Design review of a nanobody against an archaeal YfcE family phosphodiesterase

Target phosphodiesterase: MNILLLSDIHSNTYTLLTRLPKIVSENDINLCLISGDLTNFAPIRAFQKTMNLVCQILEDRPIVWVPGNCDPRESLEIEKIECAINAHGRIVKVEEFKIFGIGGSLKGPFETNIEFTEEEFNKIISENLTEDFDILLLHEPPYMTKVDTVYDKHVGSKTIRALIEEKKPKLVACGHIHESKGIDYIGESIIINPGPFKLGHYVIVSLMDAEVKVVKNV

Starting nanobody (VHH): QVQLVESGGGLVQAGGSLRLSCAASGYTFGINAMGWYRQAPGKERELVAGINLVKGSTYYADSVKGRFTISRDNAKNTVYLQMNSLKPEDTAVYYCAASDNGATYTSYWGQGTQVTVSS

The predicted pose of the binder on its target:
């Protein structure tokens, strides 16, 4: 299964229209994961329109997303938009793979729409995670990785890191920290921040059995 | 590709005022927050004031509440920091910062402007 990892589009529909069709036509994409911040403080109708554009470009390919902190808060409650399924606080099954997602971010210096405390992250997990899963879809990165660094300081979630250490998903996709696009590991779990798609960044991975391989990192 | 240019720093007596300006230019699409950090000699850089450019909400560090006011001119892609009742402890290099994700401090930095408050 070839999985396209996108994050942090921030309402840049120009990049969606000019770049995403070529990515899809040149690569054998079976699933698209969106690690939040599809929009830049847009209202829910604009969020839905932007997601519909992604659905049109990807056609029949499954799309699974979580909201980011800059997305409208109403998106937390929407289970799907056209073909695109919200994994926030849900297990979403695509073929034999199970995806659990957690949207939003920790509180930063600037007020945003969807922010949680570590305790709130823990409540989302304890109330909603009812079975094992293969893929963890995030916006907020896990603490103490290459992908949670701001000013040489780690700002990721300790609760999310602890979840990964306990459940050992095969793949963890996140976003949020634009300057920290990259790839890291927690144990055998691969942790990927594909970087902001608003600047044309993306990652393609191959997930076969228990193995994840990076096919493309742009 | 985004450039932030600070101005308005200088030397001022305690109790005085200064107004800092930060103009953003270049590819500013998606900048959703701007703010001011400061760094005194031997200290870590700290966030002083911030503004969400979409929602208009503001943030202030406790040490400056009631004395400093952040404001913006969206037409010029510029934010201002009005600094009143200045104290020697406010002496630092002040850096403009911009964020394009709303939760991190730094997608972009200015070069800094020195503020010196004499007693």
């Amino acid at each position: 299964m070839n999985i396209l990892l996108l994050s942090d589009i921030h309402s840049n529909t120009y990049t969606l229209l000019t770049r995403l069709p070529k990515i899809v036509s040149e690569n054998d994409i079976n699933l698209c994961l969106i690690s939040g911040d599809l929009t830049n403080f847009a209202p829910i109708r604009a969020f839905q329109k932007t997601m519909n554009l992604v659905c049109q470009i990807l056609e029949d390919r499954p799309i699974v997303w979580v909201p980011g902190n800059c997305d409208p808060r109403e998106s937390l409650e929407i289970e799907k938009i056209e073909c695109a399924i919200n994994a926030h606080g849900r297990i979403v099954k695509v073929e034999e793979f199970k995806i659990f997602g957690i949207g939003g971010s920790l509180k930063g210096p600037f007020e945003t729409n969807i922010e949680f405390t570590e305790e709130e992250f823990n409540k989302i997990i304890s109330e909603n995670l009812t079975e094992d899963f293969d893929i963890l879809l995030l916006h907020e990165p896990p603490y103490m990785t290459k992908v949670d660094t701001v000013y040489d300081k780690h700002v990721g979630s300790k609760t999310i890191r602890a979840l990964i250490e306990e459940k050992k998903p095969k793949l963890v996709a996140c976003g949020h920290i634009h300057e920290s696009k990259g790839i890291d590991y927690i144990g055998e779990s691969i942790i990927i921040n594909p970087g902001p798609f608003k600047l044309g960044h993306y990652v393609i991975v191959s997930l076969m059995d228990a193995e994840v391989k990076v096919v493309k990192n742009v | 590709q985004v450039q932030l240019v600070e101005s308005g720093g200088g030397l001022v007596q305690a109790g005085g005022s200064l107004r800092l300006s930060c103009a953003a230019s270049g590819y500013t699409f998606g900048i959703n927050a701007m703010g001011w950090y400061r760094q005194a000699p031997g200290k870590e850089r700290e966030l002083v004031a911030g503004i969400n450019l979409v929602k208009g909400s503001t943030y202030y560090a406790d040490s400056v509440k009631g004395r400093f006011t952040i404001s913006r001119d969206n037409a010029k892609n510029t934010v201002y920091l009005q600094m009143n009742s200045l104290k020697p402890e406010d002496t630092a290099v002040y850096y403009c910062a911009a964020s394009d994700n709303g939760a991190t401090y730094t997608s972009y930095w200015g070069q800094g402007t020195q503020v010196t408050v004499s007693s």

The site was made of target loops: one patch around His10, Asn40, Phe41 and Asn69, a stretch from Lys107 to Glu115, another from Val150 to Lys153, and His176 to Glu179 with nearby Lys198. The starting binder's CDR1 and CDR2 met target Phe41, Phe110 and Glu111, while its CDR3 reached the histidines and Val150. Residues are numbered sequentially along each chain, not by an antibody scheme. All structures and binding outcomes here were computed, not measured.

The first variant, G50R in CDR2 with N101K in CDR3, was predicted to be a weaker binder than the start, which remained the current lead. Binder Gly50 had grazed target Phe110, while Asn101 had rested against target His178 and formed hydrogen bonds with Asn69 and His176. The variant could not be placed reliably, so its contacts were unknown, and neither mutation could be singled out.

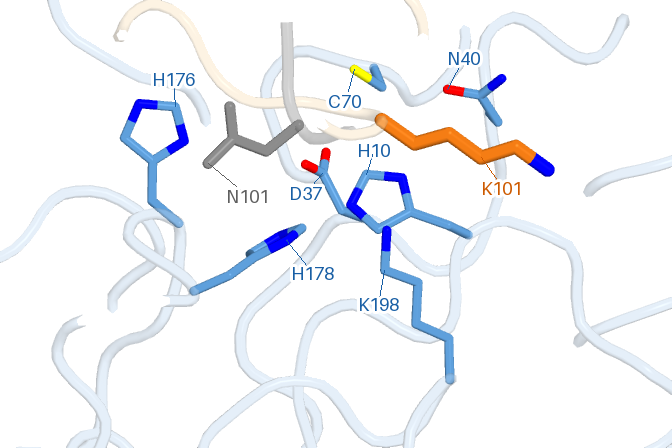
N101K beside target His10, His176 and His178, with the old side chain in gray, the new one in orange and target residues in blue. Dashes in these pictures mark polar contacts in a single prediction; the text follows the consensus of the predictions, so the two can differ.

The CDR3 pair A103E and T106Q left predicted affinity about as it was and was not kept. Binder Ala103 had lain against target His176, whereas the glutamate sat near the like charge of target Glu115, at no evident net cost. Binder position 106 only brushed the target before and after.

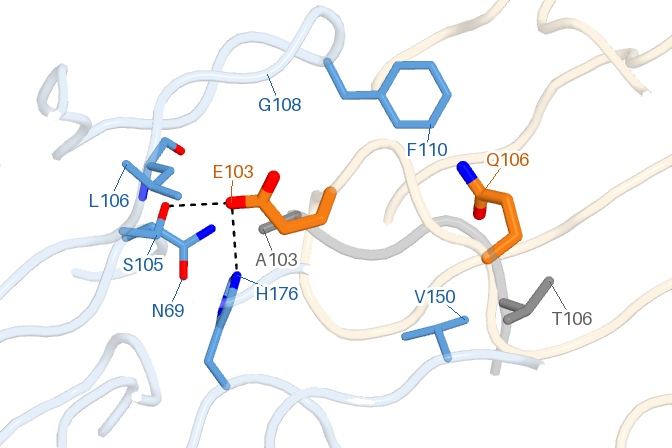
A103E and T106Q with target Phe110, Val150 and His176.

When the binder took on Y59R in CDR2, the result was an improvement in modelled binding. The tyrosine had scarcely reached target Pro109. The arginine hydrogen-bonded to the backbone of target Gly108 and Phe110, lay against Glu111 and formed a salt bridge with Glu115. A long, positive hydrogen-bond donor probably suited this loop's carbonyls and acids well enough to outweigh the contacts that binder Asp100 lost with target His178 and Lys198. This variant became the current lead.

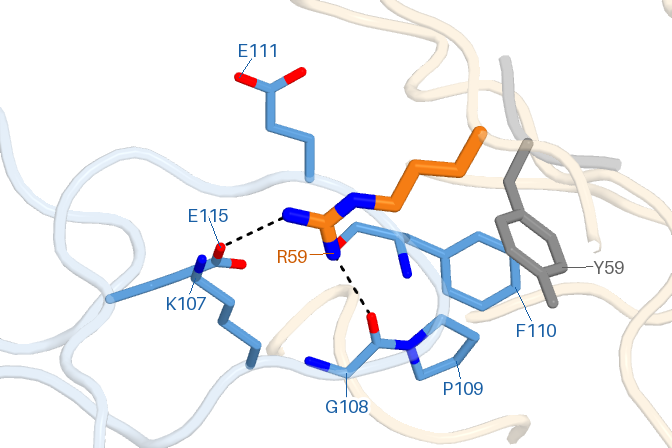
Y59R with target Gly108, Phe110, Glu111 and Glu115.

The computed interface for Y105L in CDR3 was far better than that of the current lead. The tyrosine had contacted target Val150 and Ile177, while the leucine settled on Pro109 and Phe110. Binder Thr104 exchanged target His176 for Val150 and a hydrogen bond to Glu179, and binder Ala103 took up the His176 contact. The smaller hydrophobic side chain may have let the whole loop seat better. The mutation was carried forward.

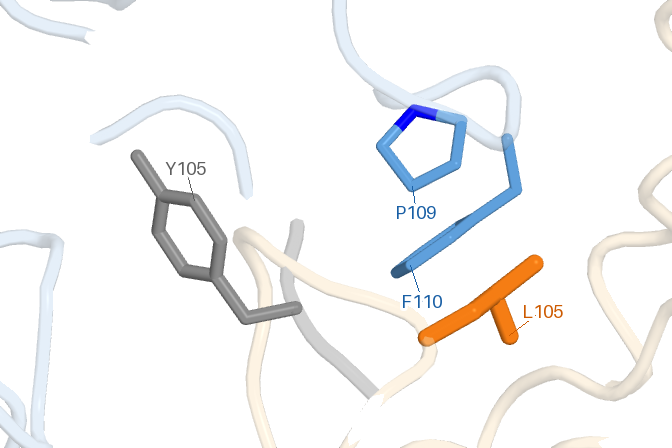
Y105L with target Pro109 and Phe110, the old binder laid onto the new pose.

The expected effect of N52M in CDR2 was much weaker binding, and it was dropped. Binder Asn52 had touched target Phe41 and hydrogen-bonded to the Glu111 backbone. Methionine lacks the amide for that bond, a plausible cause, although there was no dependable structure to inspect.

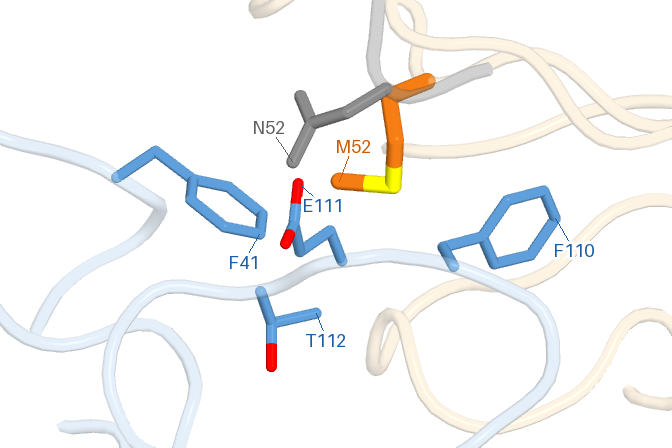
N52M with target Phe41, Phe110, Glu111 and Thr112.

Against the current lead, N101R with T104K in CDR3 lost heavily on predicted binding. Binder Asn101 had contacted target His178, and Thr104 had engaged target Val150 and Glu179. No trustworthy pose emerged. Two long, positive side chains may have been too much for this part of the loop, but their effects were not separated.

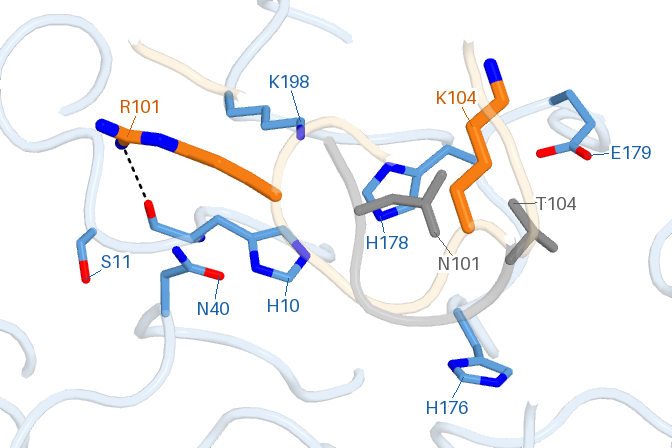
N101R and T104K with target His176, His178, Glu179 and Lys198.

As a variant of the current lead, S57F in CDR2 was modelled as a weaker binder. The phenylalanine still lay against target Glu111 but could not replace the serine's hydrogen bond to it, and binder Lys55 lost its bond to target Asn113. A small hydroxyl probably suited this polar surface better than a ring.

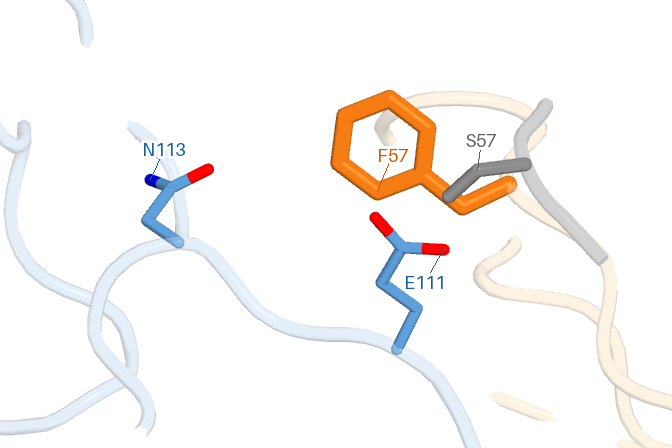
S57F with target Glu111 and Asn113.

A33I in CDR1 sharply weakened predicted affinity. Both side chains contacted target Phe110, but with isoleucine, binder Ser57 lost its hold on target Glu111, and binder Arg59 traded its bond to the target Phe110 backbone for one to Pro109. The branched side chain seemed to disturb the neighbouring CDR2 contacts, and some new packing elsewhere did not compensate.

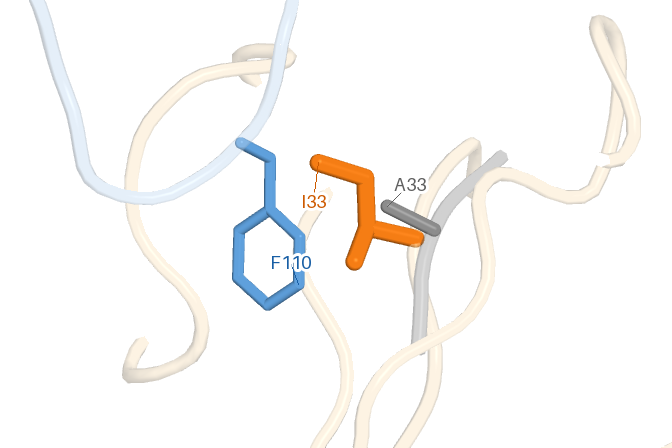
A33I with target Phe110.

Giving the binder G102Q in CDR3 produced essentially no change in computed binding. The glutamine kept the glycine's backbone hydrogen bond to target Asn69, added bonds to His10 and Asn40, and touched Phe41 and Cys70. Meanwhile binder Asn32 and Ser99 came away from target Phe41 and Phe110, respectively. Gains and losses may have cancelled, and the glycine stayed.

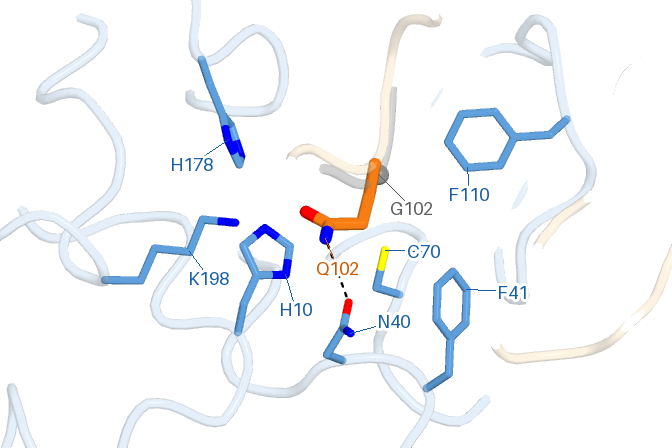
G102Q with target His10, Asn40, Phe41 and Cys70.

With N32W in CDR1 and T106S in CDR3, the modelled interface was far worse than the current lead's. The tryptophan spread over target Phe41, Phe110 and Thr112 but gave up the asparagine's hydrogen bond to Asn40. The serine kept the threonine's bond to target Glu179 and replaced packing on Tyr151 with a backbone hydrogen bond. Bulk or the lost bond at binder position 32 could have been responsible, though neither mutation was tried alone.

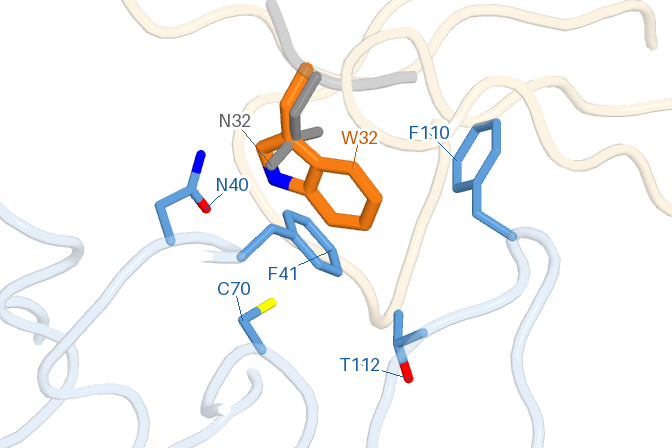
N32W with target Asn40, Phe41, Phe110 and Thr112.

The predicted effect of N52A was that binding became much weaker. Alanine lost the asparagine's contacts with target Phe41 and the Glu111 backbone and only skimmed Phe110. The pose shifted, and binder Asn32 lost its bond to target Asn40. Since a smaller residue fared poorly too, crowding alone was an unlikely explanation at position 52, and the amide probably helped to locate the binder.

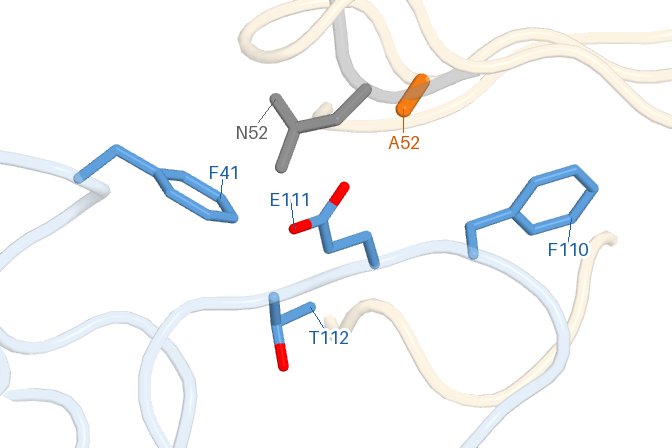
N52A with target Phe41, Phe110 and Glu111.

K55Y in CDR2 with A103H in CDR3 fell far behind the current lead on expected binding. Like the lysine, the tyrosine touched target Phe41 and hydrogen-bonded to Asn113, and the histidine kept the alanine's contact with target His176. Binder Asp100 even gained a salt bridge to target Lys198. The contacts did not explain the loss.

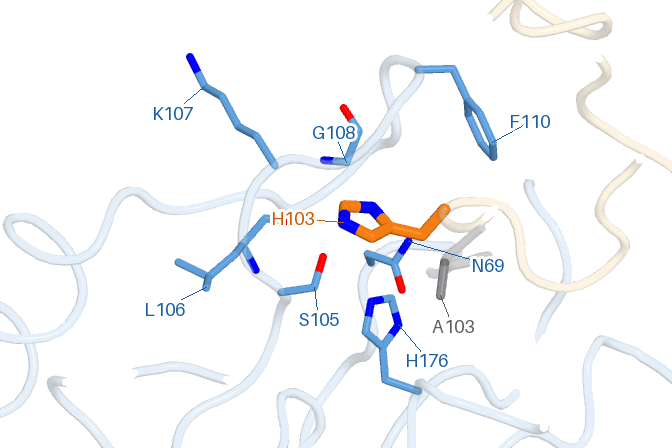
A103H with target Asn69, Phe110 and His176.

The variant combining A33I with I51V in CDR2 was a far weaker binder in the prediction. Binder Ile33 again met target Phe110, while position 51 lost its faint contact with that ring. The pose moved, and binder Asn52 and Ser57 both lost their hydrogen bonds to target Glu111. A33I had been very costly alone, and trimming position 51 did not rescue it.

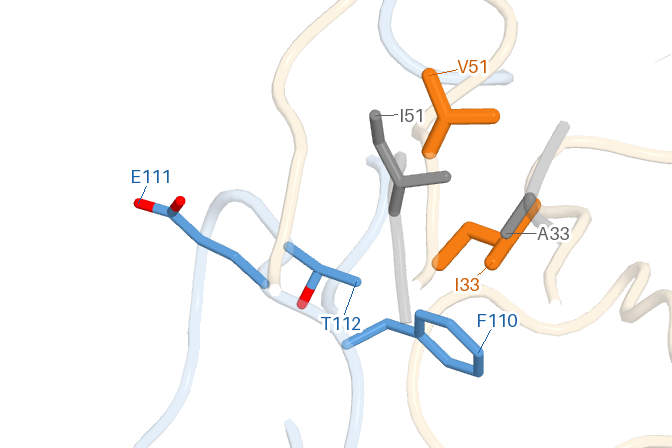
A33I and I51V with target Phe110, Glu111 and Thr112.

D100Y in CDR3 greatly reduced computed affinity. The backbone hydrogen bond to target Lys198 survived. Binder Asn32 and Ser99 lost their packing on the target's phenylalanines, but G102Q had done the same without a net penalty, so the contacts gave no clear answer. Removing a negative charge near target Lys198 may have contributed.

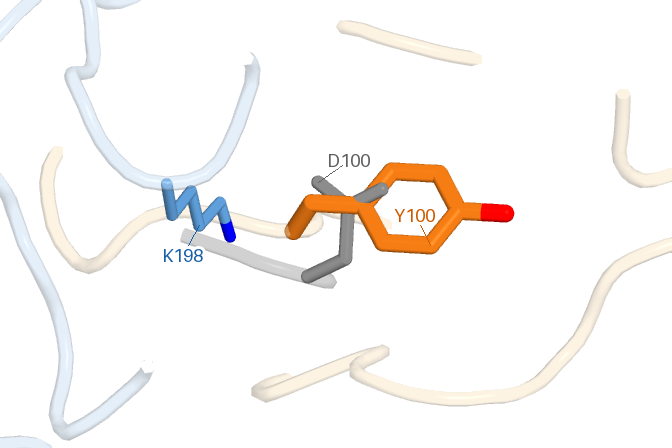
D100Y with target Lys198.

When the binder took on G50V and G102I, the result was a large loss of predicted binding. The valine reached target Phe110, while binder Ser99 and Leu105 lost contact with it. The isoleucine lay against target His10 and Cys70 but lacked the glycine's backbone bond to Asn69. Filling either glycine position could have crowded the interface.

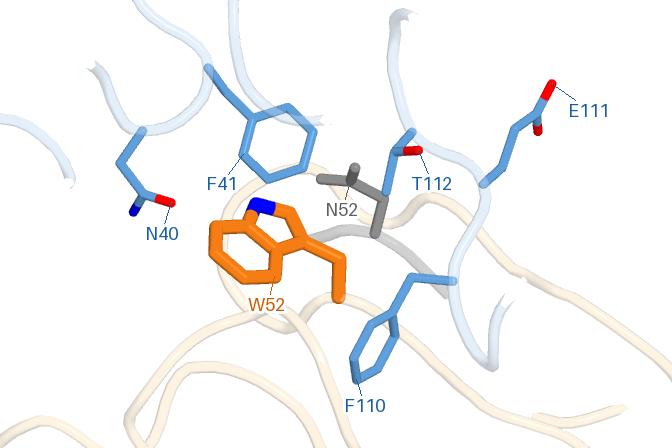
N52W with target Asn40, Phe41, Phe110 and Glu111.

The modelled interface for N52W, tried just before that pair on the same current lead, was far worse as well. Tryptophan removed the amide that had bonded to the target Glu111 backbone and added a large ring beside target Phe41. The variant could not be positioned with confidence. Together with methionine and alanine, it suggested a specific need for asparagine here. Neither it nor the G50V and G102I pair was kept.

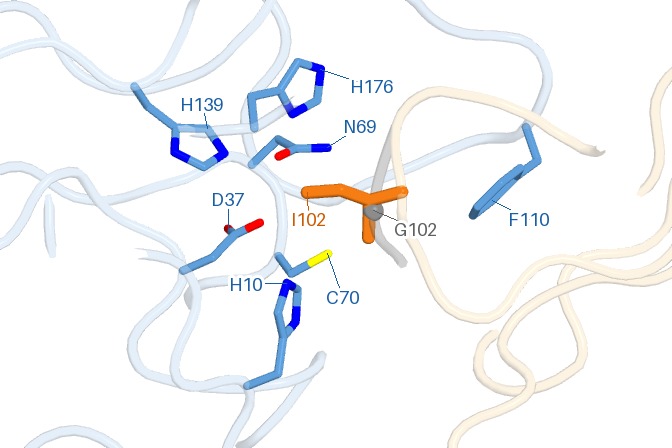
G102I with target His10, Asn69, Cys70 and Phe110.

The expected effect of G102Y was weaker binding. Like glutamine at this position, the tyrosine kept the backbone bond to target Asn69, hydrogen-bonded to Asn40 and contacted His10, Phe41 and Cys70. Unlike glutamine, it also cost binder Asn32 its bond to target Asn40, which may be why the ring was less well tolerated.

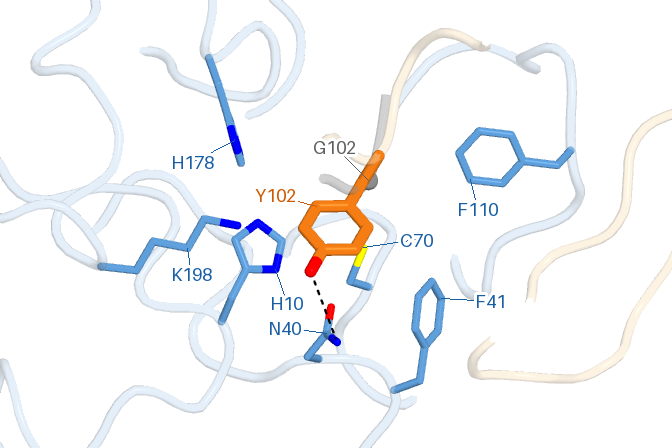
G102Y with target His10, Asn40, Phe41 and Cys70.

Against the current lead, V54W with K55I in CDR2 won on predicted binding, and both mutations were kept. The tryptophan lay on target Phe41 as the valine had. The isoleucine gave up the lysine's contact with Phe41 and its hydrogen bond to target Asn113, and hardly met the target. A broader aromatic surface against Phe41 was a plausible source of the gain, but no variant isolated it.

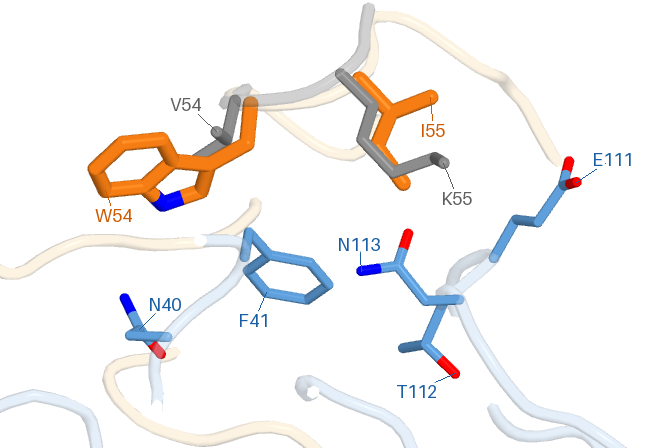
V54W and K55I with target Phe41, Glu111 and Asn113.

That variant was the best overall, carrying V54W, K55I, Y59R and Y105L. It was predicted to bind far better than the start, with a confidently modelled interface.

Final nanobody: QVQLVESGGGLVQAGGSLRLSCAASGYTFGINAMGWYRQAPGKERELVAGINLWIGSTRYADSVKGRFTISRDNAKNTVYLQMNSLKPEDTAVYYCAASDNGATLTSYWGQGTQVTVSS

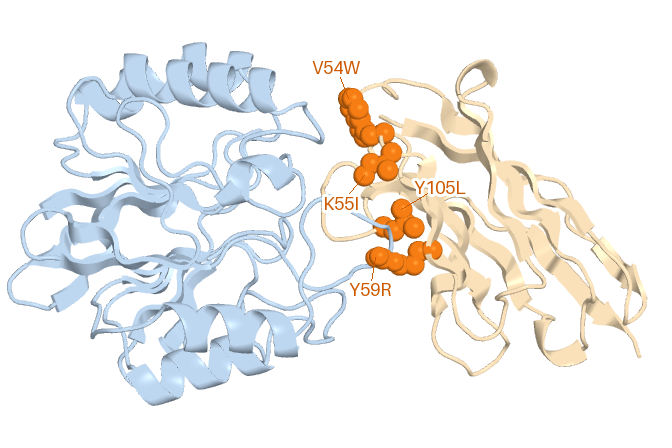
The whole final complex, with the target in pale blue, the binder in pale orange and the side chains that differ from the start as orange spheres.

Taken together, the predictions favored a binder that gripped the target loop from Lys107 to Glu115. The clearest gains came from binder Arg59, pairing with that loop's backbone and Glu115, and from the compact, hydrophobic Leu105 against target Pro109. Around them, the predictions favored keeping the binder's Asn52 amide, a small Ala33, a small polar Ser57 and Asp100. Binder Trp54 over target Phe41 was supported only together with Ile55, and the case for retaining binder Asn32, Asn101 and Thr104 rested on paired mutations.

The predictions went against all three replacements of binder Asn52, isoleucine at 33, aromatic rings at 57, 100 and 102, and the pairs that put long positive side chains at 101 and at 50 or 104. Binder position 102 tolerated glutamine but gained nothing over glycine. Added bulk tended to lower predicted binding when it displaced the existing hydrogen bonds to target Asn40 and Glu111.